# Reading a nanobody interface, change by change

The starting design is a 122-residue nanobody with no reliably predicted position on its target, a SAM-dependent methyltransferase TRM5/TYW2-type domain-containing protein from unclassified Candidatus Bathyarchaeota. All structures and binding effects here come from computation, not from experiment.

Target: MQENVRLNRVYGKVIPILGDAKDVIEKRLCHVADRVLMPLPEKAFEYLPYALLTLKKAGGWIHYYDFEHAKKNENPIEKVKLKVAEKLGSLGTAFEIPYGSVVRTTGPNWYQIVLDIKTKF

Starting nanobody: QVQLVESGGGLVQAGASLRLSCAASGSIGNPLDNYMGWYRQAPGKQRELVAAIAAVYDITNYADSVKGRFTISRDRAKNMVYLQMNSLKPEDTAVYYCNFQEWIGEKKYDSWGQGTQVTVSS

Structure prediction before any mutation:
């Protein structure tokens, strides 16, 4: 229970996914995190399985960012929720998405969305 | 693109066991971005989920009618999924199909095997 355990607990609590992290997650970061941050919208959907792998088996939180187009009569938060829920369901994960919001507009009918995803076992 | 070959079906008496195998081959993408399972279809019935295993955490899901009797497992290295079927009942009689789902971009793709017959006699 020496320094390695304490260091693992510090790094295992919150893990940001910032790029080409697939190999590092598979080899070194499995089941270590209470929270995963996915701040790169262009990577977030692809990396959902890796966010799940990084979380502890008891579950945890994923903070998921995405860009989404929404017409005048569409809700961009709900579009992202539906897309993410379909993938998480197919990956066999129990989850809720209790919070979602628009972070900012990024152009005409384009939105940066954040979802807070709670995984469960 | 993904080809699935089932094996291990047959005719057995009630109470017996069978092990089904499914081999996946072809162009398989991210091993964590897929989901494999077994479905079954009895004559005149809709195809129903029997058991599934997700790549992440090897999370398993079972139909209520098979819980405690059937076990799904897999070998990632061989791209194999298995269904151990114990305490077989006549109502388990069906064609059993292997299913492979994967995500490429934001699209989901399904592949199905041709099926293997399981018949359980009284």
């Amino acid at each position: 229970m020496q320094e390695n355990v304490r260091l693992n607990r510090v790094y295992g609590k919150v893990i940001p996914i910032l790029g080409d992290a697939k190999d590092v997650i598979e080899k070194r970061l499995c089941h270590v995190a209470d929270r995963v941050l996915m701040p790169l919208p262009e990577k977030a959907f692809e990396y959902l399985p890796y966010a799940l792998l990084t979380l502890k088996k008891a579950g945890g939180w994923i903070h998921y960012y995405d860009f989404e187009h929404a017409k005048k009569n569409e809700n961009p938060i709900e579009k992202v929720k539906l897309k993410v829920a379909e993938k998480l369901g197919s990956l066999g994960t129990a989850f809720e998405i209790p919070y979602g919001s628009v972070v900012r507009t990024t152009g005409p009918n384009w939105y940066q969305i954040v979802l807070d995803i709670k995984t469960k076992f | 693109q993904v080809q699935l070959v089932e094996s291990g079906g047959g005719l057995v008496q009630a109470g017996a066991s069978l092990r089904l195998s499914c081999a996946a081959s072809g162009s398989i993408g991210n091993p964590l971005d897929n989901y494999m399972g077994w479905y079954r279809q009895a004559p005149g019935k809709q195809r129903e989920l029997v058991a599934a295993i997700a790549a992440v955490y090897d999370i398993t899901n079972y139909a209520d009618s098979v819980k405690g009797r059937f076990t799904i497992s897999r070998d990632r290295a061989k791209n194999m999924v298995y269904l151990q079927m114990n305490s077989l009942k006549p109502e388990d009689t069906a064609v059993y199909y292997c299913n492979f789902q994967e995500w490429i971009g934001e699209k989901k793709y399904d592949s199905w095997g041709q099926g293997t017959q399981v018949t359980v006699s009284s």

Numbering is sequential along each chain, without an antibody scheme. Changes are always in the binder, and each variant is built on the running best.

## D to Y at position 33, V to F at 56, Y to T at 57

Q: Position 33 lies in CDR1 and the others in CDR2, none with dependable contacts. Is this variant predicted to bind better or worse than the start?

A: Worse; predicted binding drops. Its placement stays uncertain, so contacts offer no explanation.

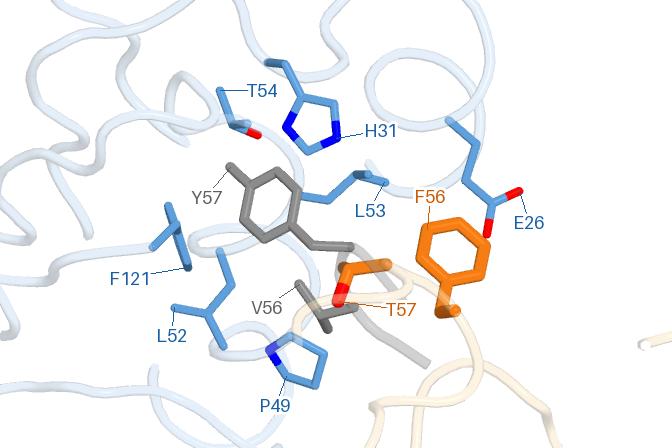
Y to T at 57 and V to F at 56 near target P49, L52 and L53, with old side chains gray, new ones orange and target residues blue. Throughout, dashed lines are the polar contacts of just the one model drawn; the text follows the consensus of the predictions, so the two can differ.

## D to S at position 33, Y to F at 57

Q: Neither old residue has an established partner. Does removing a charge and a hydroxyl improve predicted affinity?

A: No, predicted affinity drops. The binder again finds no settled position, and the start remains the running best.

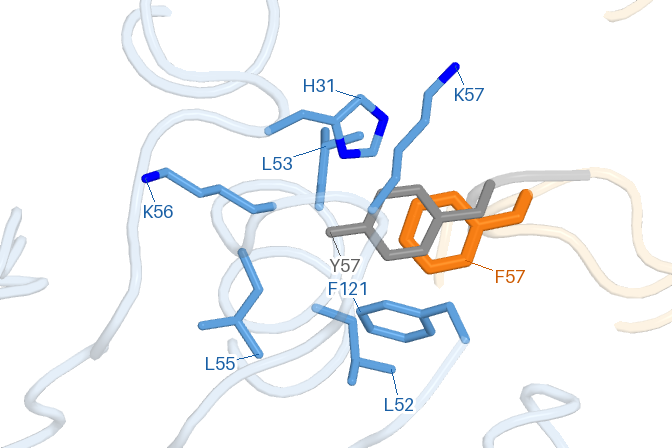
Y to F at 57, with target H31, L52 and F121.

## A to I at position 54, G to D at 105

Q: These small CDR2 and CDR3 residues also lack known contacts. Is this variant expected to bind less well than the running best?

A: Yes, weaker binding is predicted. With no trustworthy placement, the cause is unclear.

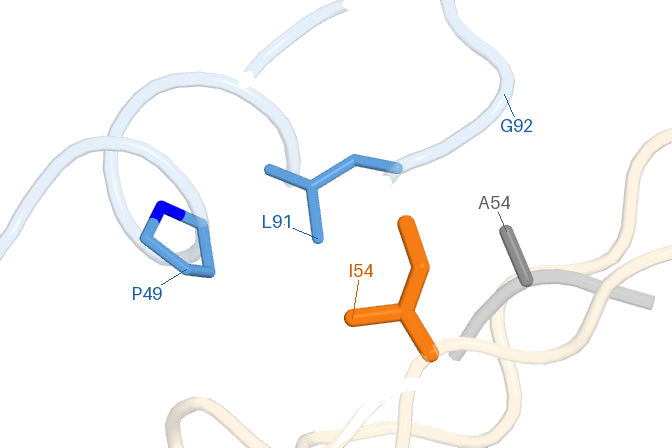
A to I at 54, with target P49, L91 and G92.

## N to D at position 30, Y to R at 57

Q: Neither N30 in CDR1 nor Y57 has a defined partner. Is adding these charges predicted to harm or help the complex?

A: Helpful, by a large predicted margin, and this becomes the running best. The binder now docks convincingly. D30 forms a salt bridge with target K22 and hydrogen-bonds to Y50, though it lies near the like-charged E46. R57 hydrogen-bonds to target H31 and the backbone of L52, L55, K56 and K57, while resting against L53 and F121.

Arginine's long side chain ends in several hydrogen-bond donors, which probably suits this stretch of backbone. The changes arrive together, so neither earns sole credit.

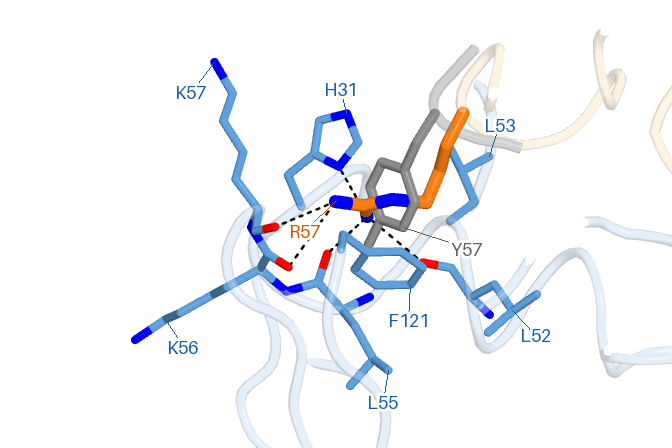
Y to R at 57, with target H31, L52, L55, K56 and K57.

## D to Y at position 30, L to F at 32

Q: D30 pairs with target K22 and Y50, while L32 in CDR1 leans on E26 and Y50. Is the variant expected to bind better or worse?

A: Worse; expected binding drops. Y30 touches the same pair without the salt bridge or hydrogen bond, and F32 additionally reaches target L53. Extra surface apparently cannot replace the polar links.

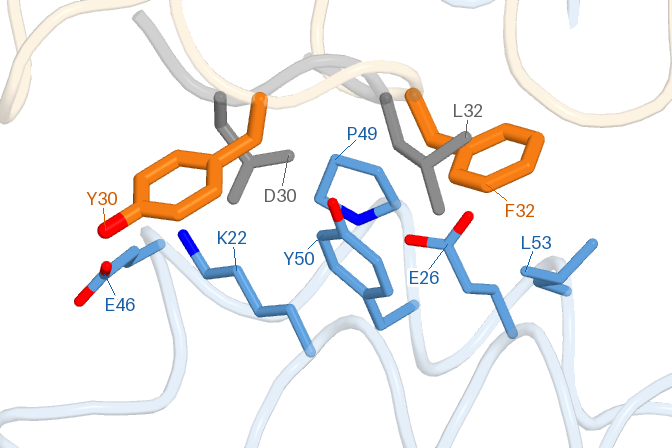
L to F at 32 and D to Y at 30, with target K22, E26 and Y50.

## L to D at position 32, Y to K at 35, A to T at 54

Q: L32 meets target E26 and Y50, Y35 in CDR1 covers S90 and L91, and A54 touches L91. Does modelled affinity improve?

A: No, modelled affinity drops. K35 hydrogen-bonds to the target's S90 backbone and T54 still meets L91, but D32 puts a negative charge beside E26. That repulsion is a plausible cost. Binder R57 also loses target L53.

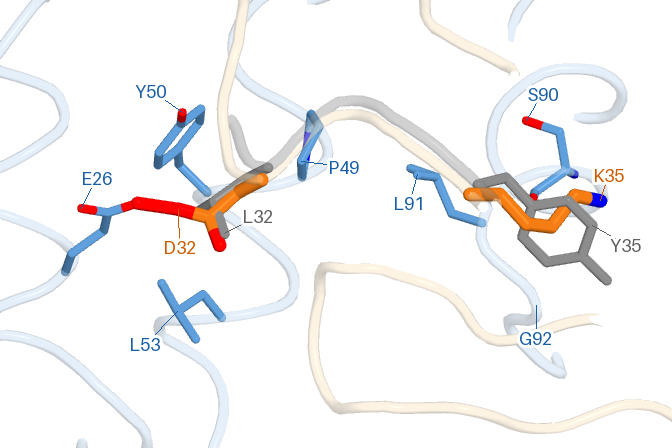
L to D at 32 and Y to K at 35, with target E26, Y50 and S90.

## L to Y at position 32, R to T at 57

Q: L32 rests on target E26 and Y50, and R57 bonds to H31 and the nearby backbone. Is the variant predicted to bind less well?

A: Yes, weaker binding is predicted. Y32 gains a hydrogen bond to target E26 and contact with L53, but T57 retains only F121. Threonine is probably too short to reach arginine's other partners.

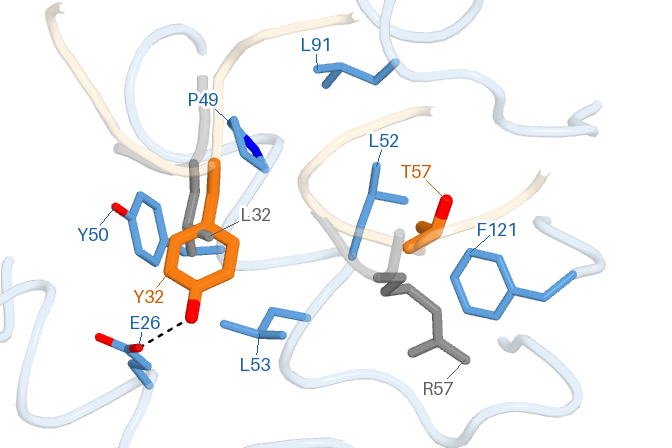
R to T at 57 and L to Y at 32, with target E26, L53 and F121.

## V to A at position 56, R to L at 57

Q: V56 nestles among target P49, L52, L53 and L91, beside R57 and its hydrogen bonds. Are these changes predicted to harm or help?

A: Harmful, with a large predicted loss. A56 makes no lasting contact, and binder I59 leaves target F121. L57 meets target P49, L52 and L53, but its side chain cannot hydrogen-bond. Lost hydrophobic filling and lost polar anchoring may both contribute.

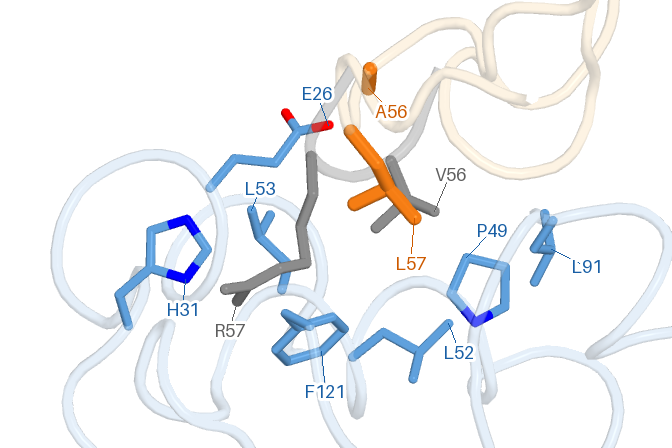
R to L at 57 and V to A at 56, with target P49, L52 and L53.

## N to Y at position 34, Y to S at 35

Q: In CDR1, N34 grazes target L91, and Y35 lies against S90 and L91. Is predicted binding better or worse?

A: Better; predicted binding improves, and both changes carry forward. Y34 still only grazes L91, S35 hydrogen-bonds to the target's S90 backbone, and binder L32 now reaches L53. A compact donor may let the loop sit closer. K35 makes a similar bond in an earlier, losing variant, so that bond is no guarantee.

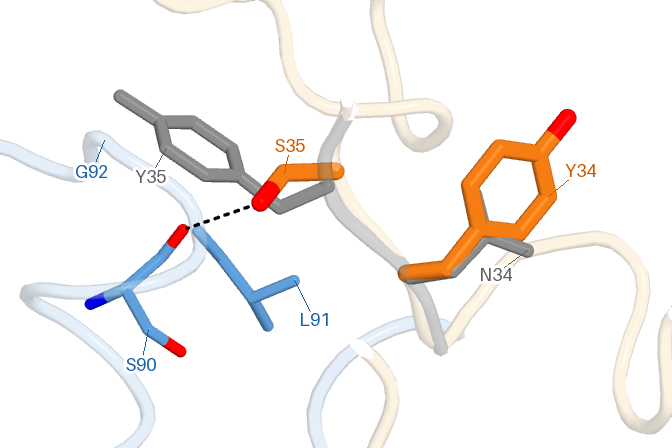
Y to S at 35 and N to Y at 34, with target S90, L91 and G92.

## D to S at position 30, R to Y at 57, G to D at 105

Q: D30 holds target K22 and Y50, R57 holds H31 and neighbouring backbone, and G105 brushes F45. Does predicted affinity improve?

A: No, predicted affinity falls sharply, and the docking becomes unreliable. Removing both charged anchors is the likely reason, though D105 may contribute.

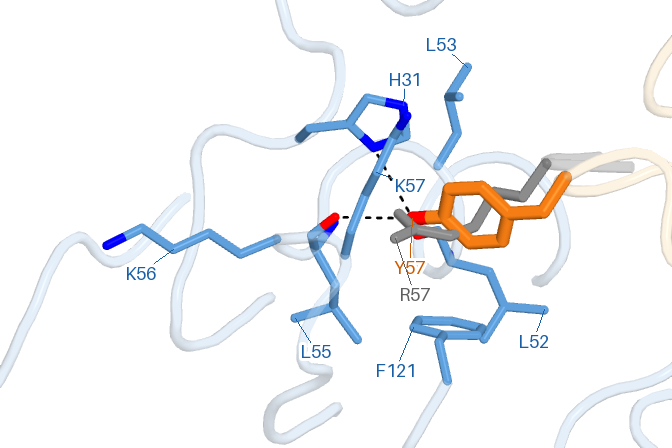
R to Y at 57, with target H31, L52 and F121.

## P to Y at position 31, R to S at 57, W to D at 103

Q: P31 in CDR1 skims target E26 and Y50, and R57 grips the backbone around L55. W103 in CDR3 lies across target F45, E86, K87 and S90, hydrogen-bonding to S90. Is this variant expected to bind less well than the running best?

A: Yes, much weaker binding is predicted, with no dependable placement. Serine and aspartate presumably cannot match arginine's reach and tryptophan's broad face.

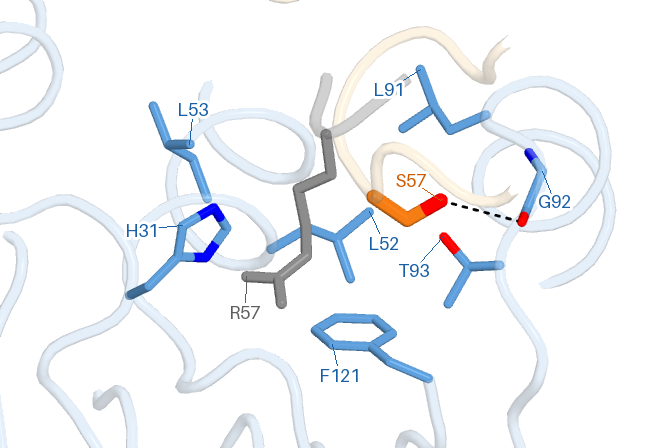
R to S at 57, with target H31, L52 and F121.

## L to Y at position 32, A to T at 54, E to M at 106

Q: L32 touches target E26, Y50 and L53, and A54 touches L91. E106 in CDR3 meets target F45 and forms a salt bridge with K83, near the like-charged D66. Is the predicted effect harmful or helpful?

A: Harmful, and strongly so in the prediction. Y32 hydrogen-bonds to target E26 and T54 adds G92, but M106 touches F45 and K83 without the salt bridge. Binder S35 loses its hydrogen bond, and R57 leaves target L53. These losses seem to outweigh any relief from D66.

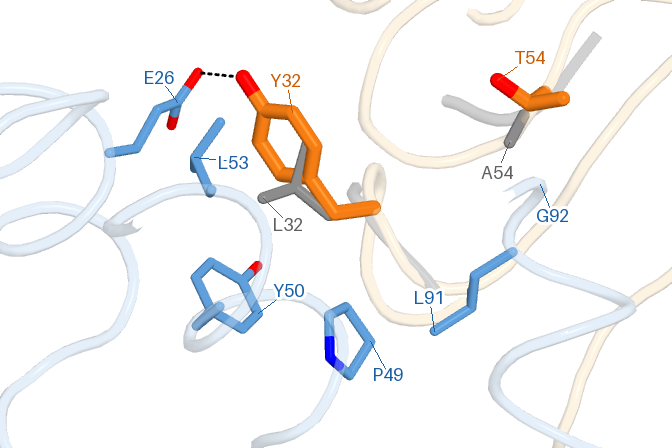
L to Y at 32 and A to T at 54, with target E26, Y50 and L91.

## L to I at position 32, N to D at 61

Q: L32 spans target E26, Y50 and L53, while N61 in CDR2 just reaches G92. Is the variant expected to bind better or worse?

A: Worse; expected binding drops. I32 trades target E26 for P49, which binder V56 loses, and D61 has no steady partner. Isoleucine's different branching may disturb the fit.

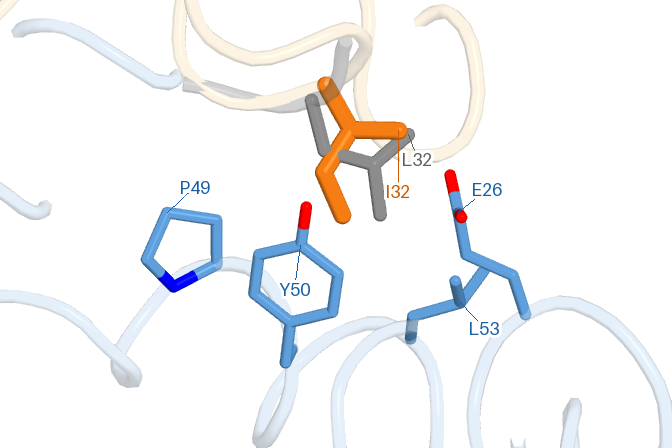
L to I at 32, with target E26, P49, Y50 and L53.

## G to S at position 29, Q to V at 101, K to R at 108

Q: G29 in CDR1 has no lasting contact. In CDR3, Q101 brushes target S90 and K108 forms a salt bridge with E86. Does modelled affinity improve?

A: Yes, modelled affinity improves, and all three changes join the running best. S29 stays off the target, V101 still brushes S90, and R108 keeps the salt bridge. These essentially unchanged contacts do not explain the gain.

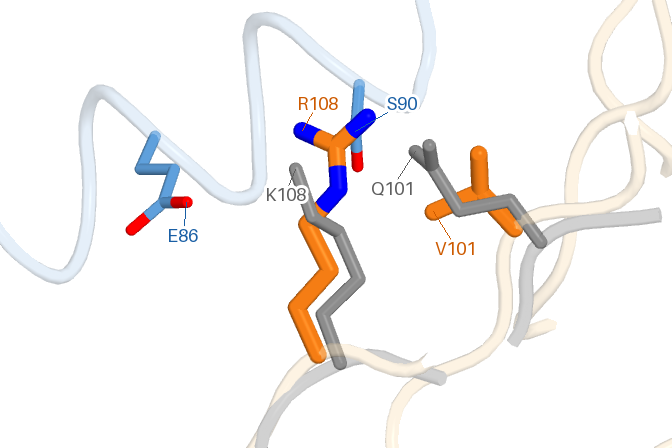
K to R at 108 and Q to V at 101, with target E86 and S90.

## P to F at position 31, L to F at 32

Q: P31 lightly touches target E26 and Y50, and L32 rests on both plus L53. Is the variant predicted to bind less well?

A: Yes, far weaker binding is predicted. F31 only skims Y50 and F32 keeps leucine's partners, so contacts reveal little. Replacing rigid proline or adding two rings may reshape CDR1.

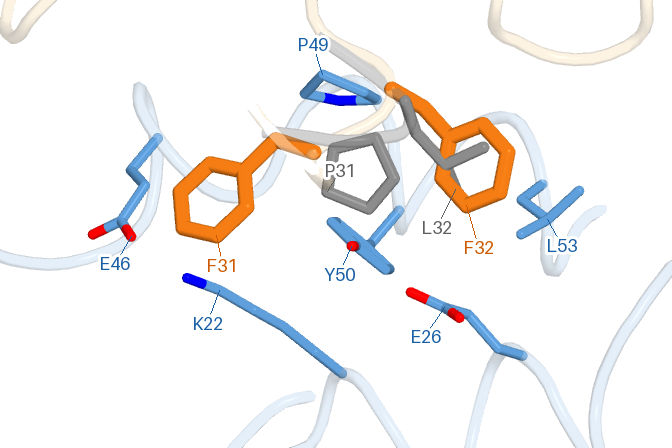
L to F at 32 and P to F at 31, with target E26, Y50 and L53.

## D to T at position 33, S to G at 35, I to F at 59

Q: D33 touches target P49 and forms a salt bridge with K87, S35 bonds to the S90 backbone, and I59 in CDR2 meets G92 and F121. Are the changes predicted to harm or help?

A: Harmful; the predicted loss is large. T33 touches target P49 and Y50 without a salt bridge, G35 loses the hydrogen bond, and F59 keeps only F121. Binder T60 and N61 gain target G92, while A54 loses L91 and V56 loses L52. The binder seems to shift as its polar links disappear.

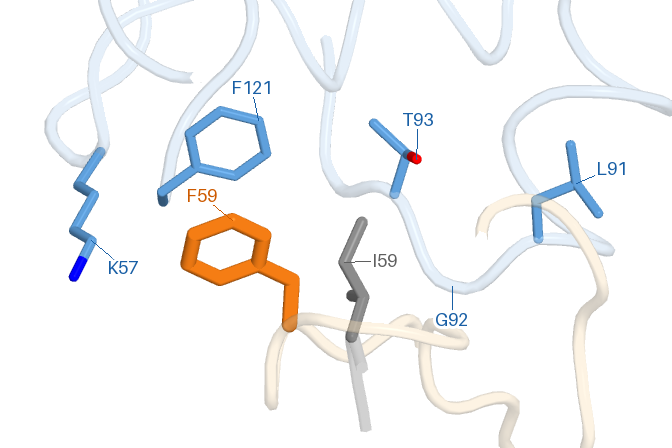
I to F at 59, with target G92 and F121.

## S to M at position 35, V to S at 56

Q: S35 bonds to the target's S90 backbone, and V56 sits among P49, L52, L53 and L91. Is predicted binding better or worse?

A: Much worse; predicted binding drops steeply. M35 merely touches S90, and S56 bonds to the target's P49 backbone but abandons the leucines. Binder W103 loses its hydrogen bond and R108 its salt bridge. As with alanine, serine at 56 probably leaves the hydrophobic patch underfilled.

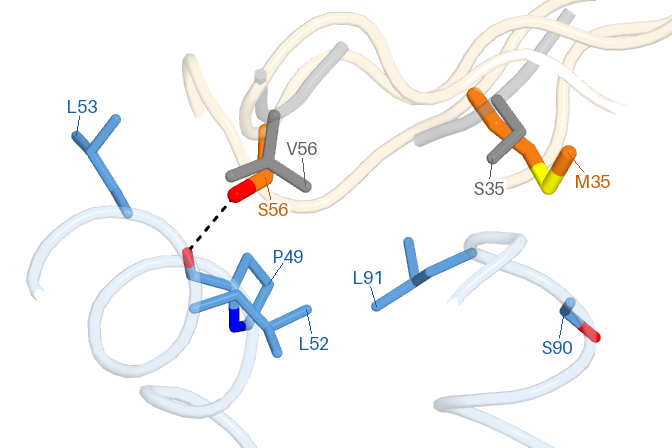
V to S at 56 and S to M at 35, with target P49, L52, L53 and S90.

## What this target wants

The best design overall carries S29, D30, Y34, S35, R57, V101 and R108. It docks convincingly and is predicted to bind far better than the start.

Final nanobody: QVQLVESGGGLVQAGASLRLSCAASGSISDPLDYSMGWYRQAPGKQRELVAAIAAVRDITNYADSVKGRFTISRDRAKNMVYLQMNSLKPEDTAVYYCNFVEWIGEKRYDSWGQGTQVTVSS

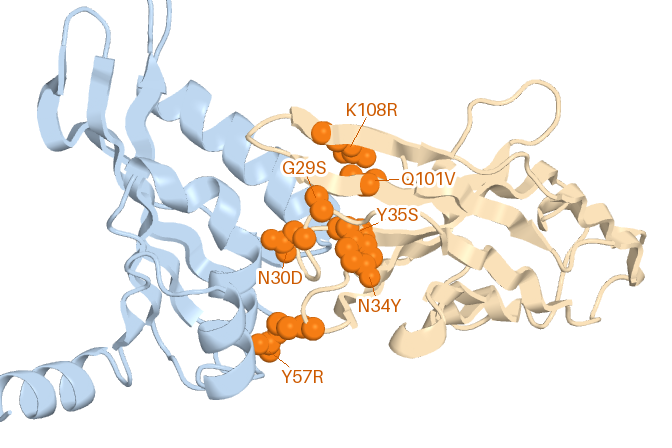
The final complex, with the target pale blue, the binder pale orange and side chains that differ from the start as orange spheres.

The predictions favor a hydrophobic centre with polar anchors around it. Binder V56 covers target P49, L52, L53 and L91, flanked by L32, A54 and I59, while W103 lays a broad ring against target F45 and its neighbours. Arginine at 57 supplies long-reaching hydrogen bonds, and serine at 35 a short one.

They also favor complementary charges: acids at binder positions 30, 33 and 106 facing target K22, K87 and K83, and a base at 108 facing target E86.

They disfavor replacing R57, shrinking V56, giving up salt bridges, or swapping L32, whether for a ring, an isomer or an acid beside target E26. Every variant combines changes, so these preferences for individual positions remain inferences.